# Side-chain lessons from a minibinder against a bdelloid mannosidase

The target is mannan endo-1,4-beta-mannosidase from Bdelloidea.

Target sequence: MFVGTNFWYGANLGSNGTGGNRVRLVRELDHLHALGVNNLRVQAGSEGPDTEPWRIVPSMQPSPGMYNVDVLDGLDFLLYEMGKRQMRAVMCLNNFWQWSGGFAQYVAWANGTAITIPYPGSYEQFEVFSAQFYSLTEATELFDNHIRFLLARTNRYTNVPYTNDTTIIY

Starting minibinder: MSDYERFFKRVKEVLDEVLKKYPNATEIFLDLDGPPEGNYMKMTVKEGNVVDEYHIIMRDGEIIVLH

Predicted complex (target, then binder):
């Protein structure tokens, strides 16, 4: 039997800087572990400037190729604490969700930083805007760079490369 | 007992009821609503072709279960 959960704030809670709360993180992982949860869906990406409304703050990637090292450290810490509890991380690399930045943010970056994302406005407008991702080579290239960046990481707390980490499910 | 601990205790009670009702469940998904503290859990259970859903909500110190 599979018992899973969404834990998409985990990297931010694990952060060594702003927005972090490692006491809460450990407490929540302990409660989930006691319930029998062993698979957590975690956000392995959040895109866009911290000043953009309707976003998780701090963002993991506030601008193209620029990373918040405290949030990345938080991802490392989260994976380390999950591994101690035999919990597996399903790594969510991107989605259509404005709260994490997602495809809409990659579209905005590909078209130039002055482009306004149409959110929360019309959901249809937001979906049409975000769907440009699939037809914009520049947007998909930026996302591919994010994937390559993550796959190149070695976890600071376990010293295990992400590509060899049995805690991670992609 | 804190509201947080009361919430997870209630989640455990509902989970025990679900496991009793669906002894052959293949999947249970606990969708905990986010930061800063859990105050909503959606519990989805799958047993064969049956899909069932429970909502556990903490509001003003009161825990409500919707099914």
């Amino acid at each position: 039997m599979f018992v899973g959960t969404n834990f998409w704030y985990g990297a931010n809670l694990g952060s060594n800087g702003t927005g972090g709360n490692r006491v809460r993180l450990v407490r929540e992982l302990d409660h989930l572990h006691a319930l029998g949860v062993n698979n957590l869906r975690v956000q392995a990406g959040s895109e866009g400037p911290d000043t953009e409304p309707w976003r998780i703050v701090p963002s993991m990637q506030p601008s193209p190729g620029m990373y918040n090292v405290d949030v990345l450290d938080g991802l490392d810490f989260l994976l380390y604490e999950m591994g101690k509890r035999q919990m597996r991380a399903v790594m969510c690399l991107n989605n259509f969700w404005q709260w994490s930045g997602g495809f809409a943010q990659y579209v905005a970056w590909a078209n130039g930083t002055a482009i306004t994302i149409p959110y929360p406005g019309s959901y249809e407008q937001f979906e049409v805007f975000s769907a440009q991702f699939y037809s914009l080579t520049e947007a998909t290239e930026l996302f591919d760079n994010h994937i390559r960046f993550l796959l190149a990481r070695t976890n600071r707390y376990t010293n295990v490369p992400y590509t060899n980490d049995t805690t991670i499910i992609y | 007992m804190s509201d947080y601990e009361r919430f997870f205790k209630r989640v455990k009670e509902v989970l025990d009821e679900v496991l009793k009702k669906y002894p052959n469940a293949t999947e249970i998904f606990l969708d905990l609503d986010g930061p800063p503290e859990g105050n909503y859990m959606k519990m989805t259970v799958k047993e064969g072709n049956v899909v069932d859903e429970y909502h556990i909500i903490m509001r003003d110190g009161e825990i409500i279960v919707l099914h």

All structures and binding outcomes here are computed predictions rather than measurements.

## Round 1: isoleucine in place of Gly38

What happens when this binder loop position acquires a branched side chain?

Prediction: The modelled interaction gets stronger. Glycine has no steady partner, whereas isoleucine rests against the target's Glu28, probably using the greasy stem of that side chain. Binder Leu32 also meets the target's Leu32, while binder Leu19 leaves target Met1. This design becomes the reference, the one on which the next substitution is made and against which it is judged.

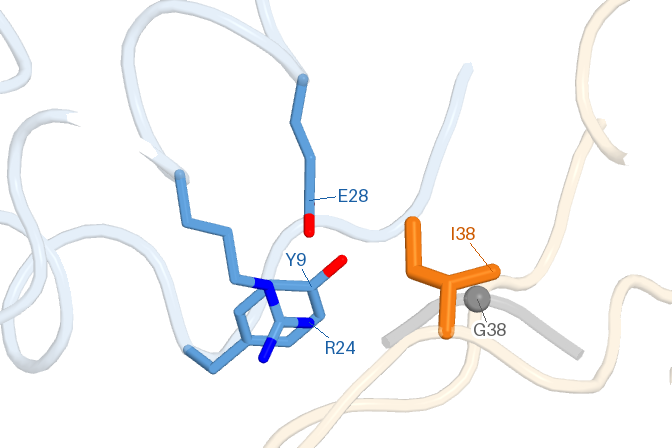
Isoleucine (new, orange) in place of Gly38 (old, gray), with target Tyr9, Arg24 and Glu28 in blue. Here and below, any dashes link polar atoms that lie close in one sampled model; the text counts only contacts that most of the models share.

## Round 2: glutamate in place of Tyr4

How does the binder's first helix respond to trading an aromatic ring for a negative charge?

Prediction: Predicted affinity is higher. Tyrosine lies against target Arg27, Glu28 and His31 and hydrogen-bonds to the Glu28 backbone. Glutamate still touches Arg27 and His31, but now forms a salt bridge with the former and a hydrogen bond with the latter. These pairings apparently outweigh the like charge of nearby target Glu28. Glu4 joins Ile38 in the reference.

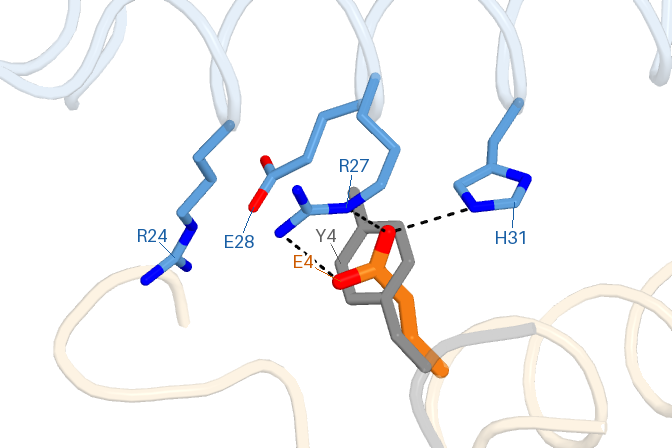
Glutamate in place of Tyr4, beside target Arg24, Arg27, Glu28 and His31.

## Round 3: arginine in place of Leu30

Can the binder's first strand take a long, positive side chain here?

Prediction: The result is a large predicted loss. Leucine nestles against target Val3 while its backbone hydrogen-bonds to target Gly4 and Thr5. With arginine, the model finds no reliable binding arrangement, plausibly because a charge is costly to bury in this nonpolar spot. Leu30 stays.

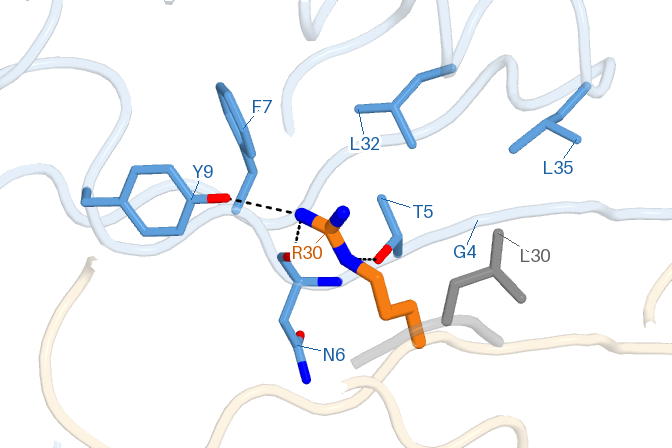
Arginine in place of Leu30, with target residues including Gly4, Thr5, Leu32 and Leu35.

## Round 4: leucine in place of Phe29

What does a smaller, nonaromatic side chain do at this binder strand position?

Prediction: Modelled binding is about the same. Phenylalanine covers target Gly4, Thr5, Asn6 and Arg41, and leucine reaches all but Arg41. Binder Leu19 and Asp31 pick up contacts with target Met1 and Asn6, respectively, while binder Leu30 loses its hydrogen bond to target Thr5. These shifts may cancel out, and the reference keeps Phe29.

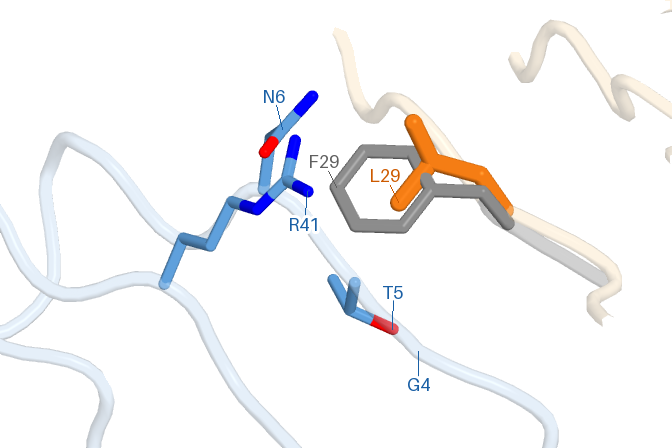
Leucine in place of Phe29, near target Gly4, Thr5, Asn6 and Arg41.

## Round 5: glutamate in place of Val11

What follows from placing an acid farther along the binder's first helix?

Prediction: The substitution is predicted to destabilize the complex severely. Valine sits against target Leu35, a natural hydrophobic pairing, and the glutamate variant cannot be placed on the target with confidence. Leucine offers nothing to compensate a carboxylate for losing its surrounding water, which may explain the result. Val11 remains.

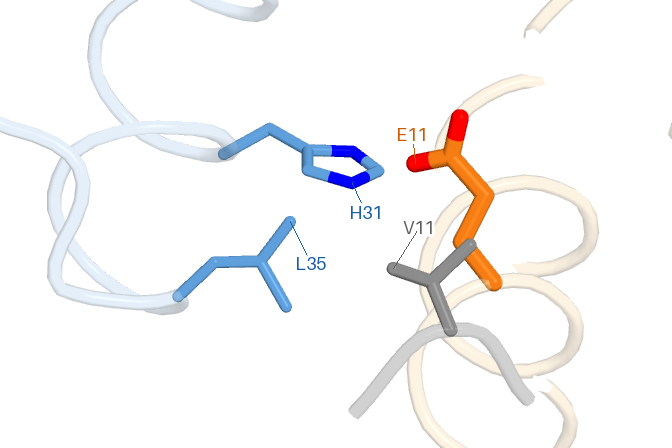
Glutamate in place of Val11, alongside target His31 and Leu35.

## Round 6: glutamate in place of Ala25

How does an acid fare in the loop leading into the binder's first strand?

Prediction: Predicted affinity is lower. Alanine only grazes target Met1, and glutamate finds no lasting partner. Binder Leu19, Asn24 and Thr26 gain contacts with Met1, but binder Phe29 comes away from target Gly4, Thr5 and Asn6. The cost may therefore be indirect, arising from a shift in how the strand sits. Ala25 is kept.

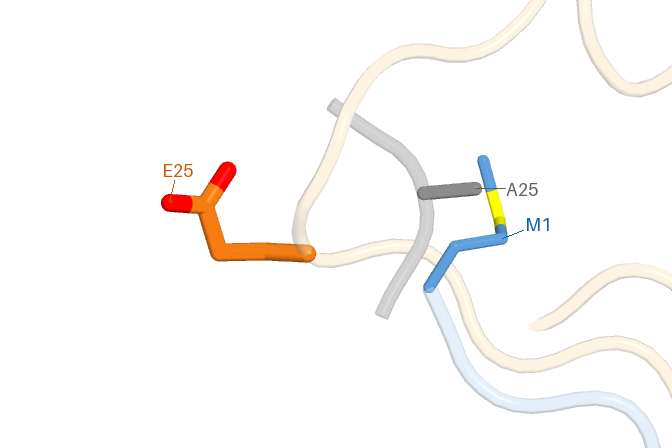
Glutamate in place of Ala25, next to target Met1.

## Round 7: methionine in place of Ile38

What if this binder loop residue stays hydrophobic but loses its branch?

Prediction: The modelled interaction gets weaker. Methionine touches target Glu28 just as isoleucine does, and binder Ile28, Asp33 and Pro35 even gain contacts with target Val3, Tyr9 and Leu13, respectively. The contacts do not explain the loss, though the more flexible methionine may pay more to hold still. Ile38 stays.

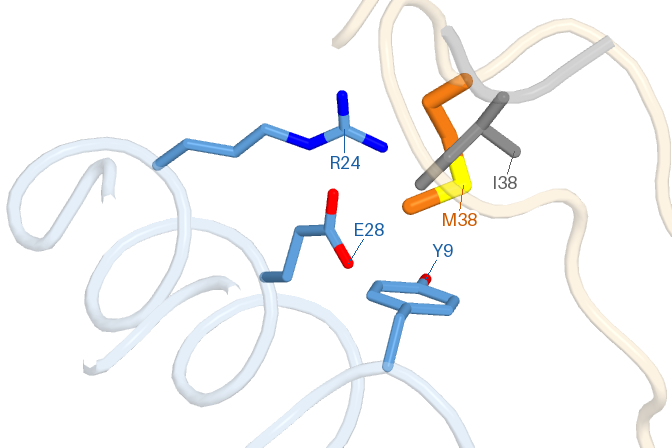
Methionine in place of Ile38, with target Tyr9, Arg24 and Glu28.

## Round 8: threonine in place of Phe8

How does a small, polar side chain perform at this position in the binder's first helix?

Prediction: It is predicted to diminish binding sharply. Phenylalanine spans target His31 and Leu35, and with threonine no dependable model of the complex emerges. Threonine is probably too short and too polar to cover the same surface, so Phe8 is retained.

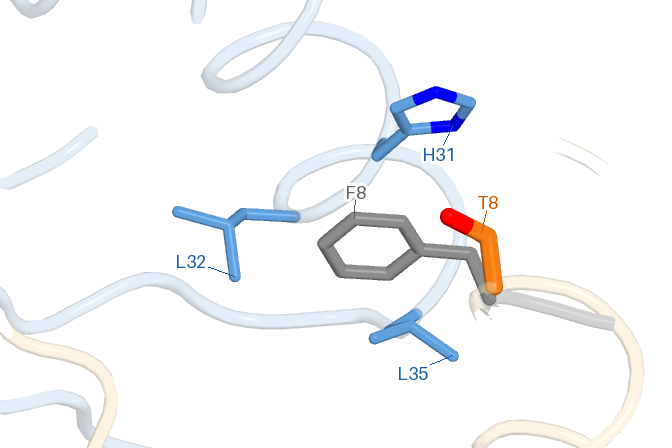
Threonine in place of Phe8, overlaid on the reference pose with target His31, Leu32 and Leu35.

## Round 9: lysine in place of Leu30

What does a slender side chain with a positive tip do in this part of the binder's strand?

Prediction: Predicted affinity is far lower. As with arginine, the binder has no convincing placement. Lysine's hydrocarbon stem might mimic leucine against target Val3, but its charged end would still need water or a partner. Both results suggest that this site resists positive charge, and Leu30 remains.

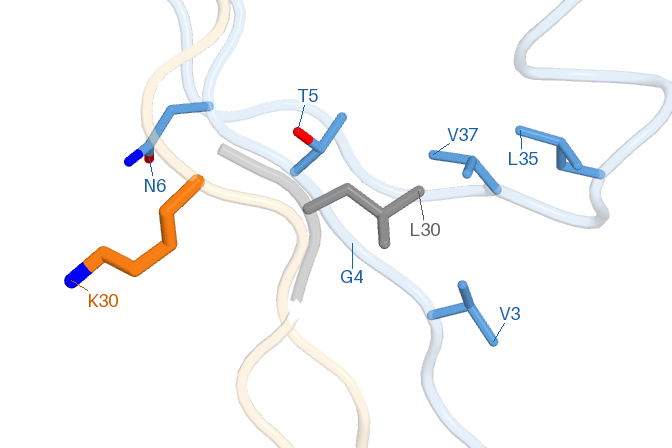
Lysine in place of Leu30, among target Val3, Gly4, Thr5, Asn6, Leu35 and Val37.

## Round 10: glutamine in place of Pro35

What comes of exchanging a rigid proline in the binder's loop for a flexible amide?

Prediction: There is no clear predicted change. Proline leans on target Tyr9, and glutamine touches both Tyr9 and its neighbour Trp8. The backbone of binder Gly34 also gains a hydrogen bond to target Arg24. Added loop flexibility may offset these contacts. The reference holds on to Pro35.

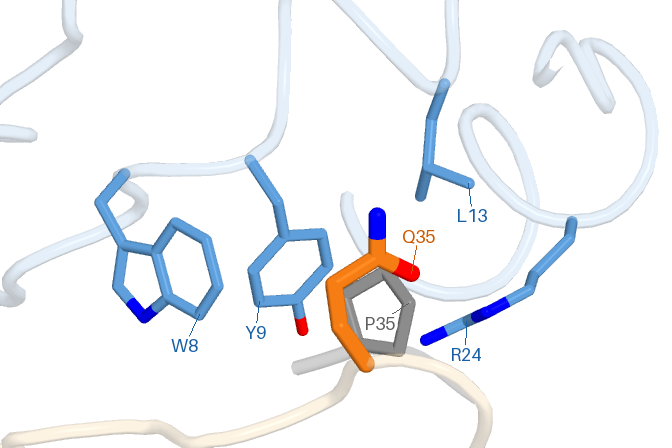
Glutamine in place of Pro35, near target Trp8, Tyr9, Leu13 and Arg24.

## Round 11: glutamine in place of Glu37

Does it matter whether this binder loop residue is charged?

Prediction: Modelled binding holds steady. Both side chains merely brush target Arg24, and binder Ile28 gains a contact with target Val3. Glu37 forms a salt bridge with target Arg27 in the starting design but not in the current reference, so its charge seems to have little left to do. Glu37 is left as it is.

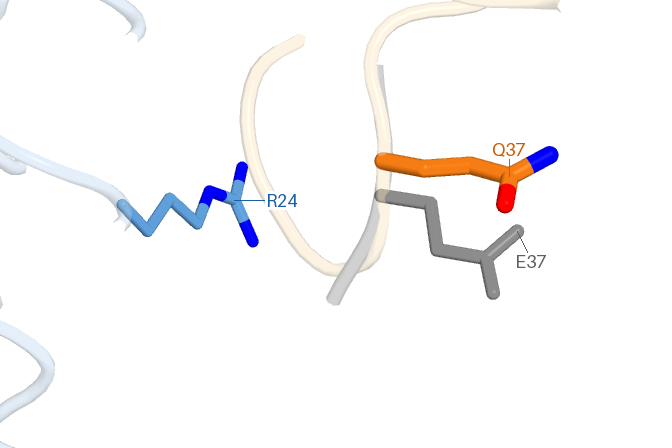
Glutamine in place of Glu37, beside target Arg24.

## Round 12: aspartate in place of Ile38

How does a short acid behave at this position in the binder's loop?

Prediction: The modelled interaction gets much weaker. Aspartate gives up isoleucine's contact with target Glu28, a residue likely to repel it. Binder Leu30 also leaves target Val3, and binder Pro36 loses its backbone hydrogen bond to target Arg24. New contacts from binder Leu19 and Asp31 to target Met1 and Asn6 do not appear to compensate. Ile38 is retained.

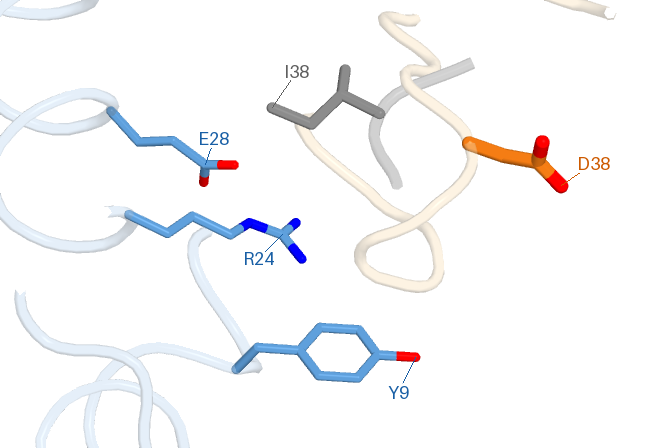
Aspartate in place of Ile38, with target Tyr9, Arg24 and Glu28.

## Round 13: tyrosine in place of Phe29

What is the effect of adding a hydroxyl to this ring on the binder's strand?

Prediction: Predicted affinity is essentially unchanged. Tyrosine covers the same target residues, Gly4, Thr5, Asn6 and Arg41, and adds a hydrogen bond to the Asn6 backbone. Such a bond may simply replace one to water, leaving little net benefit. The reference still carries Phe29.

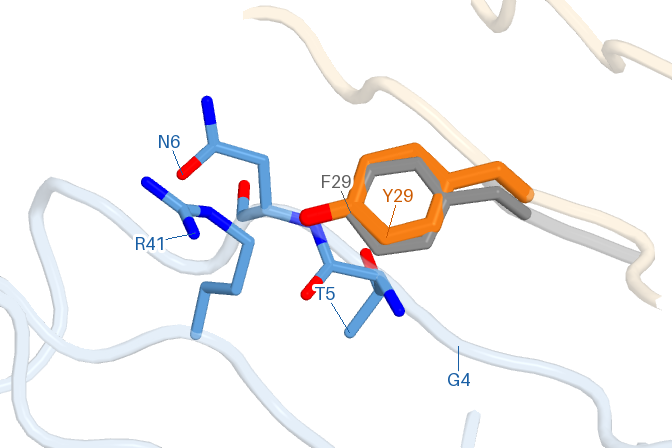
Tyrosine in place of Phe29, near target Gly4, Thr5, Asn6 and Arg41.

## Round 14: aspartate in place of Glu4

What happens when this acid on the binder's helix is one carbon shorter?

Prediction: The outcome is a predicted loss. Aspartate preserves the salt bridge to target Arg27 and the hydrogen bond to target His31, and it no longer sits close to target Glu28. However, it stops packing against His31. That lost surface, perhaps together with aspartate's poorer fit in helices, could account for the decline. Glu4 stays.

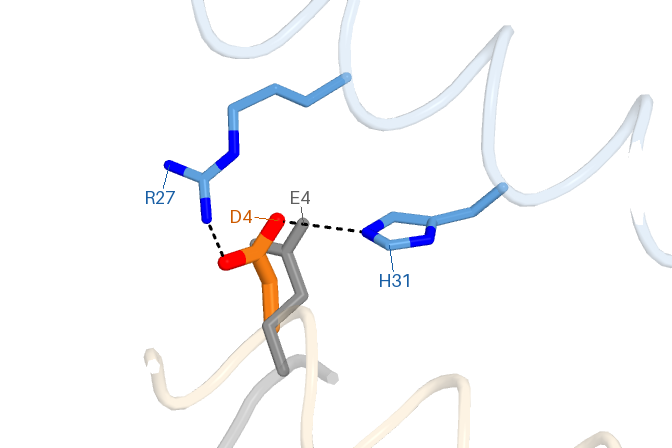
Aspartate in place of Glu4, beside target Arg27 and His31.

## Round 15: tryptophan in place of Phe29

How does a double ring fare at this binder strand position?

Prediction: Tryptophan is predicted to boost binding. It keeps phenylalanine's contacts with target Gly4, Thr5, Asn6 and Arg41 and extends to target Phe2. Binder Leu30 now reaches target Leu35, and binder Asp31 settles against target Asn6, hydrogen-bonding to its backbone. Neither leucine nor tyrosine reaches Phe2, so broader coverage is a plausible cause. Trp29 enters the reference.

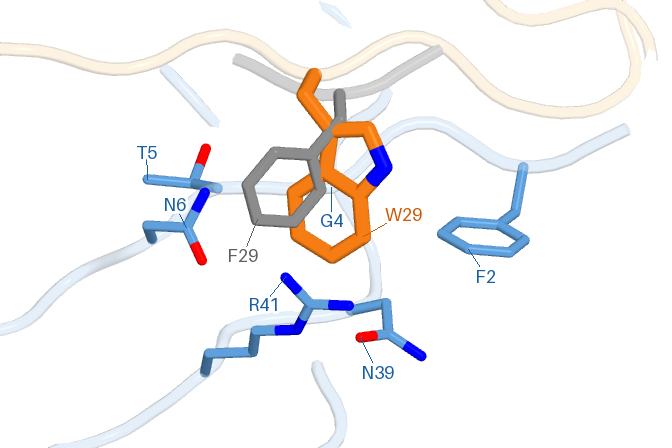
Tryptophan in place of Phe29, with target Phe2, Gly4, Thr5, Asn6, Asn39 and Arg41.

## Round 16: alanine in place of Pro36

What does removing this proline ring do in the binder's loop?

Prediction: The modelled complex is about as stable as before. The hydrogen bond to target Arg24 comes from the backbone, so alanine makes it too. Nearby contacts reshuffle: binder Leu32 takes over from Ile38 against target Glu28, binder Pro35 trades target Arg24 for Trp8, and the binder's Gly34 backbone bonds to Arg24. Pro36 remains.

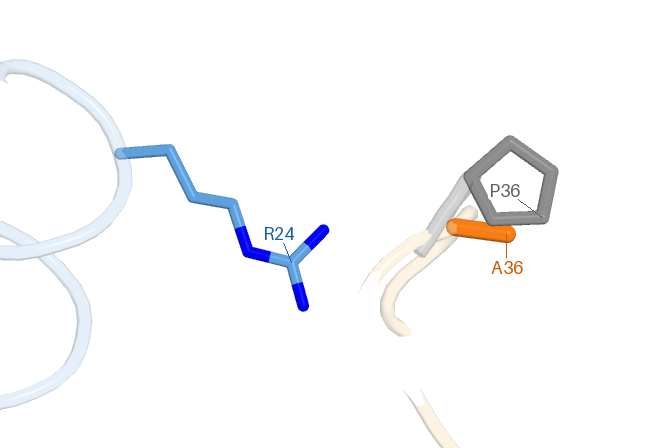
Alanine in place of Pro36, next to target Arg24.

## Round 17: glutamine in place of Asp33

How does a longer, neutral side chain compare with this acid in the binder's loop?

Prediction: Predicted affinity hardly moves. Either residue only skims target Trp8 and Tyr9, so the position probably contributes little to the interface. Asp33 is kept.

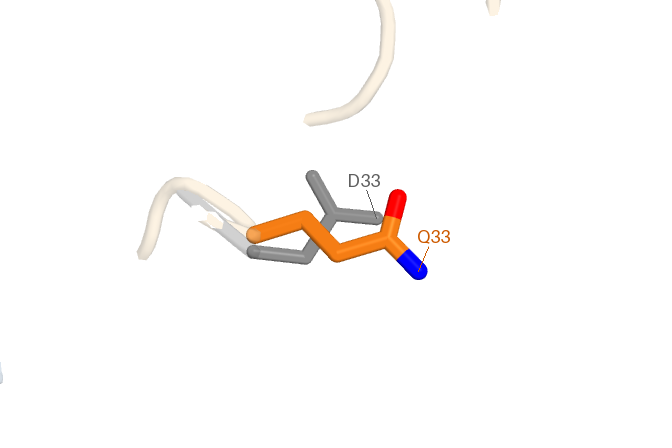
Glutamine in place of Asp33, with no target residue near enough to be drawn.

## What this target wants from a binder

The best design overall comes from round 15 and carries Glu4, Trp29 and Ile38. Its interface is modelled with confidence, and its predicted binding is far stronger than that of the starting design.

Final minibinder: MSDEERFFKRVKEVLDEVLKKYPNATEIWLDLDGPPEINYMKMTVKEGNVVDEYHIIMRDGEIIVLH

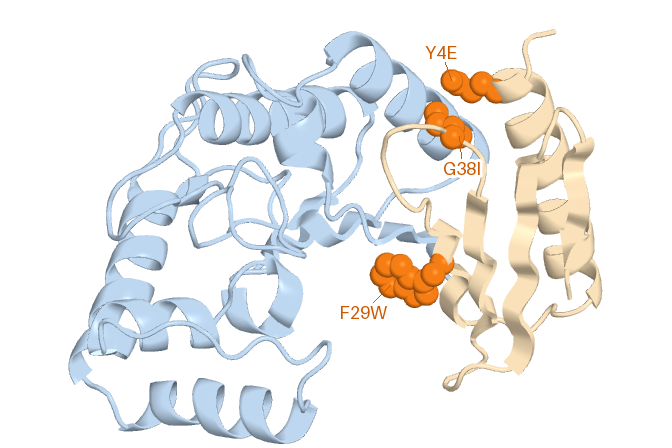
The final complex, with the target in pale blue, the binder in pale orange and the side chains that differ from the start as orange spheres.

The predictions favor a binder strand paired with the target's first strand, with the backbones of binder Thr26, Ile28 and Leu30 hydrogen-bonding to target Phe2, Gly4 and Thr5, and binder Asp31 bonding to target Asn6. Position 29 does best with broad tryptophan, while position 30 suits a hydrophobic leucine against target Val3, Leu35 and Val37.

On the binder's helix, they favor nonpolar Phe8 and Val11 against target Leu35, which binder Lys12 and Leu15 also touch. Position 4 prefers glutamate, long enough to pair with target Arg27 while lying against His31. In the binder's loop, isoleucine is the best residue tried at position 38, against target Arg24 and Glu28. Positions 33, 35, 36 and 37 each tolerate the alternative tried.

The largest predicted penalties warn against positive charge at binder position 30, an acid at 11 or 38, and a small polar residue at 8. Glutamate at 25, methionine at 38 and aspartate at 4 carry lesser but clear predicted costs.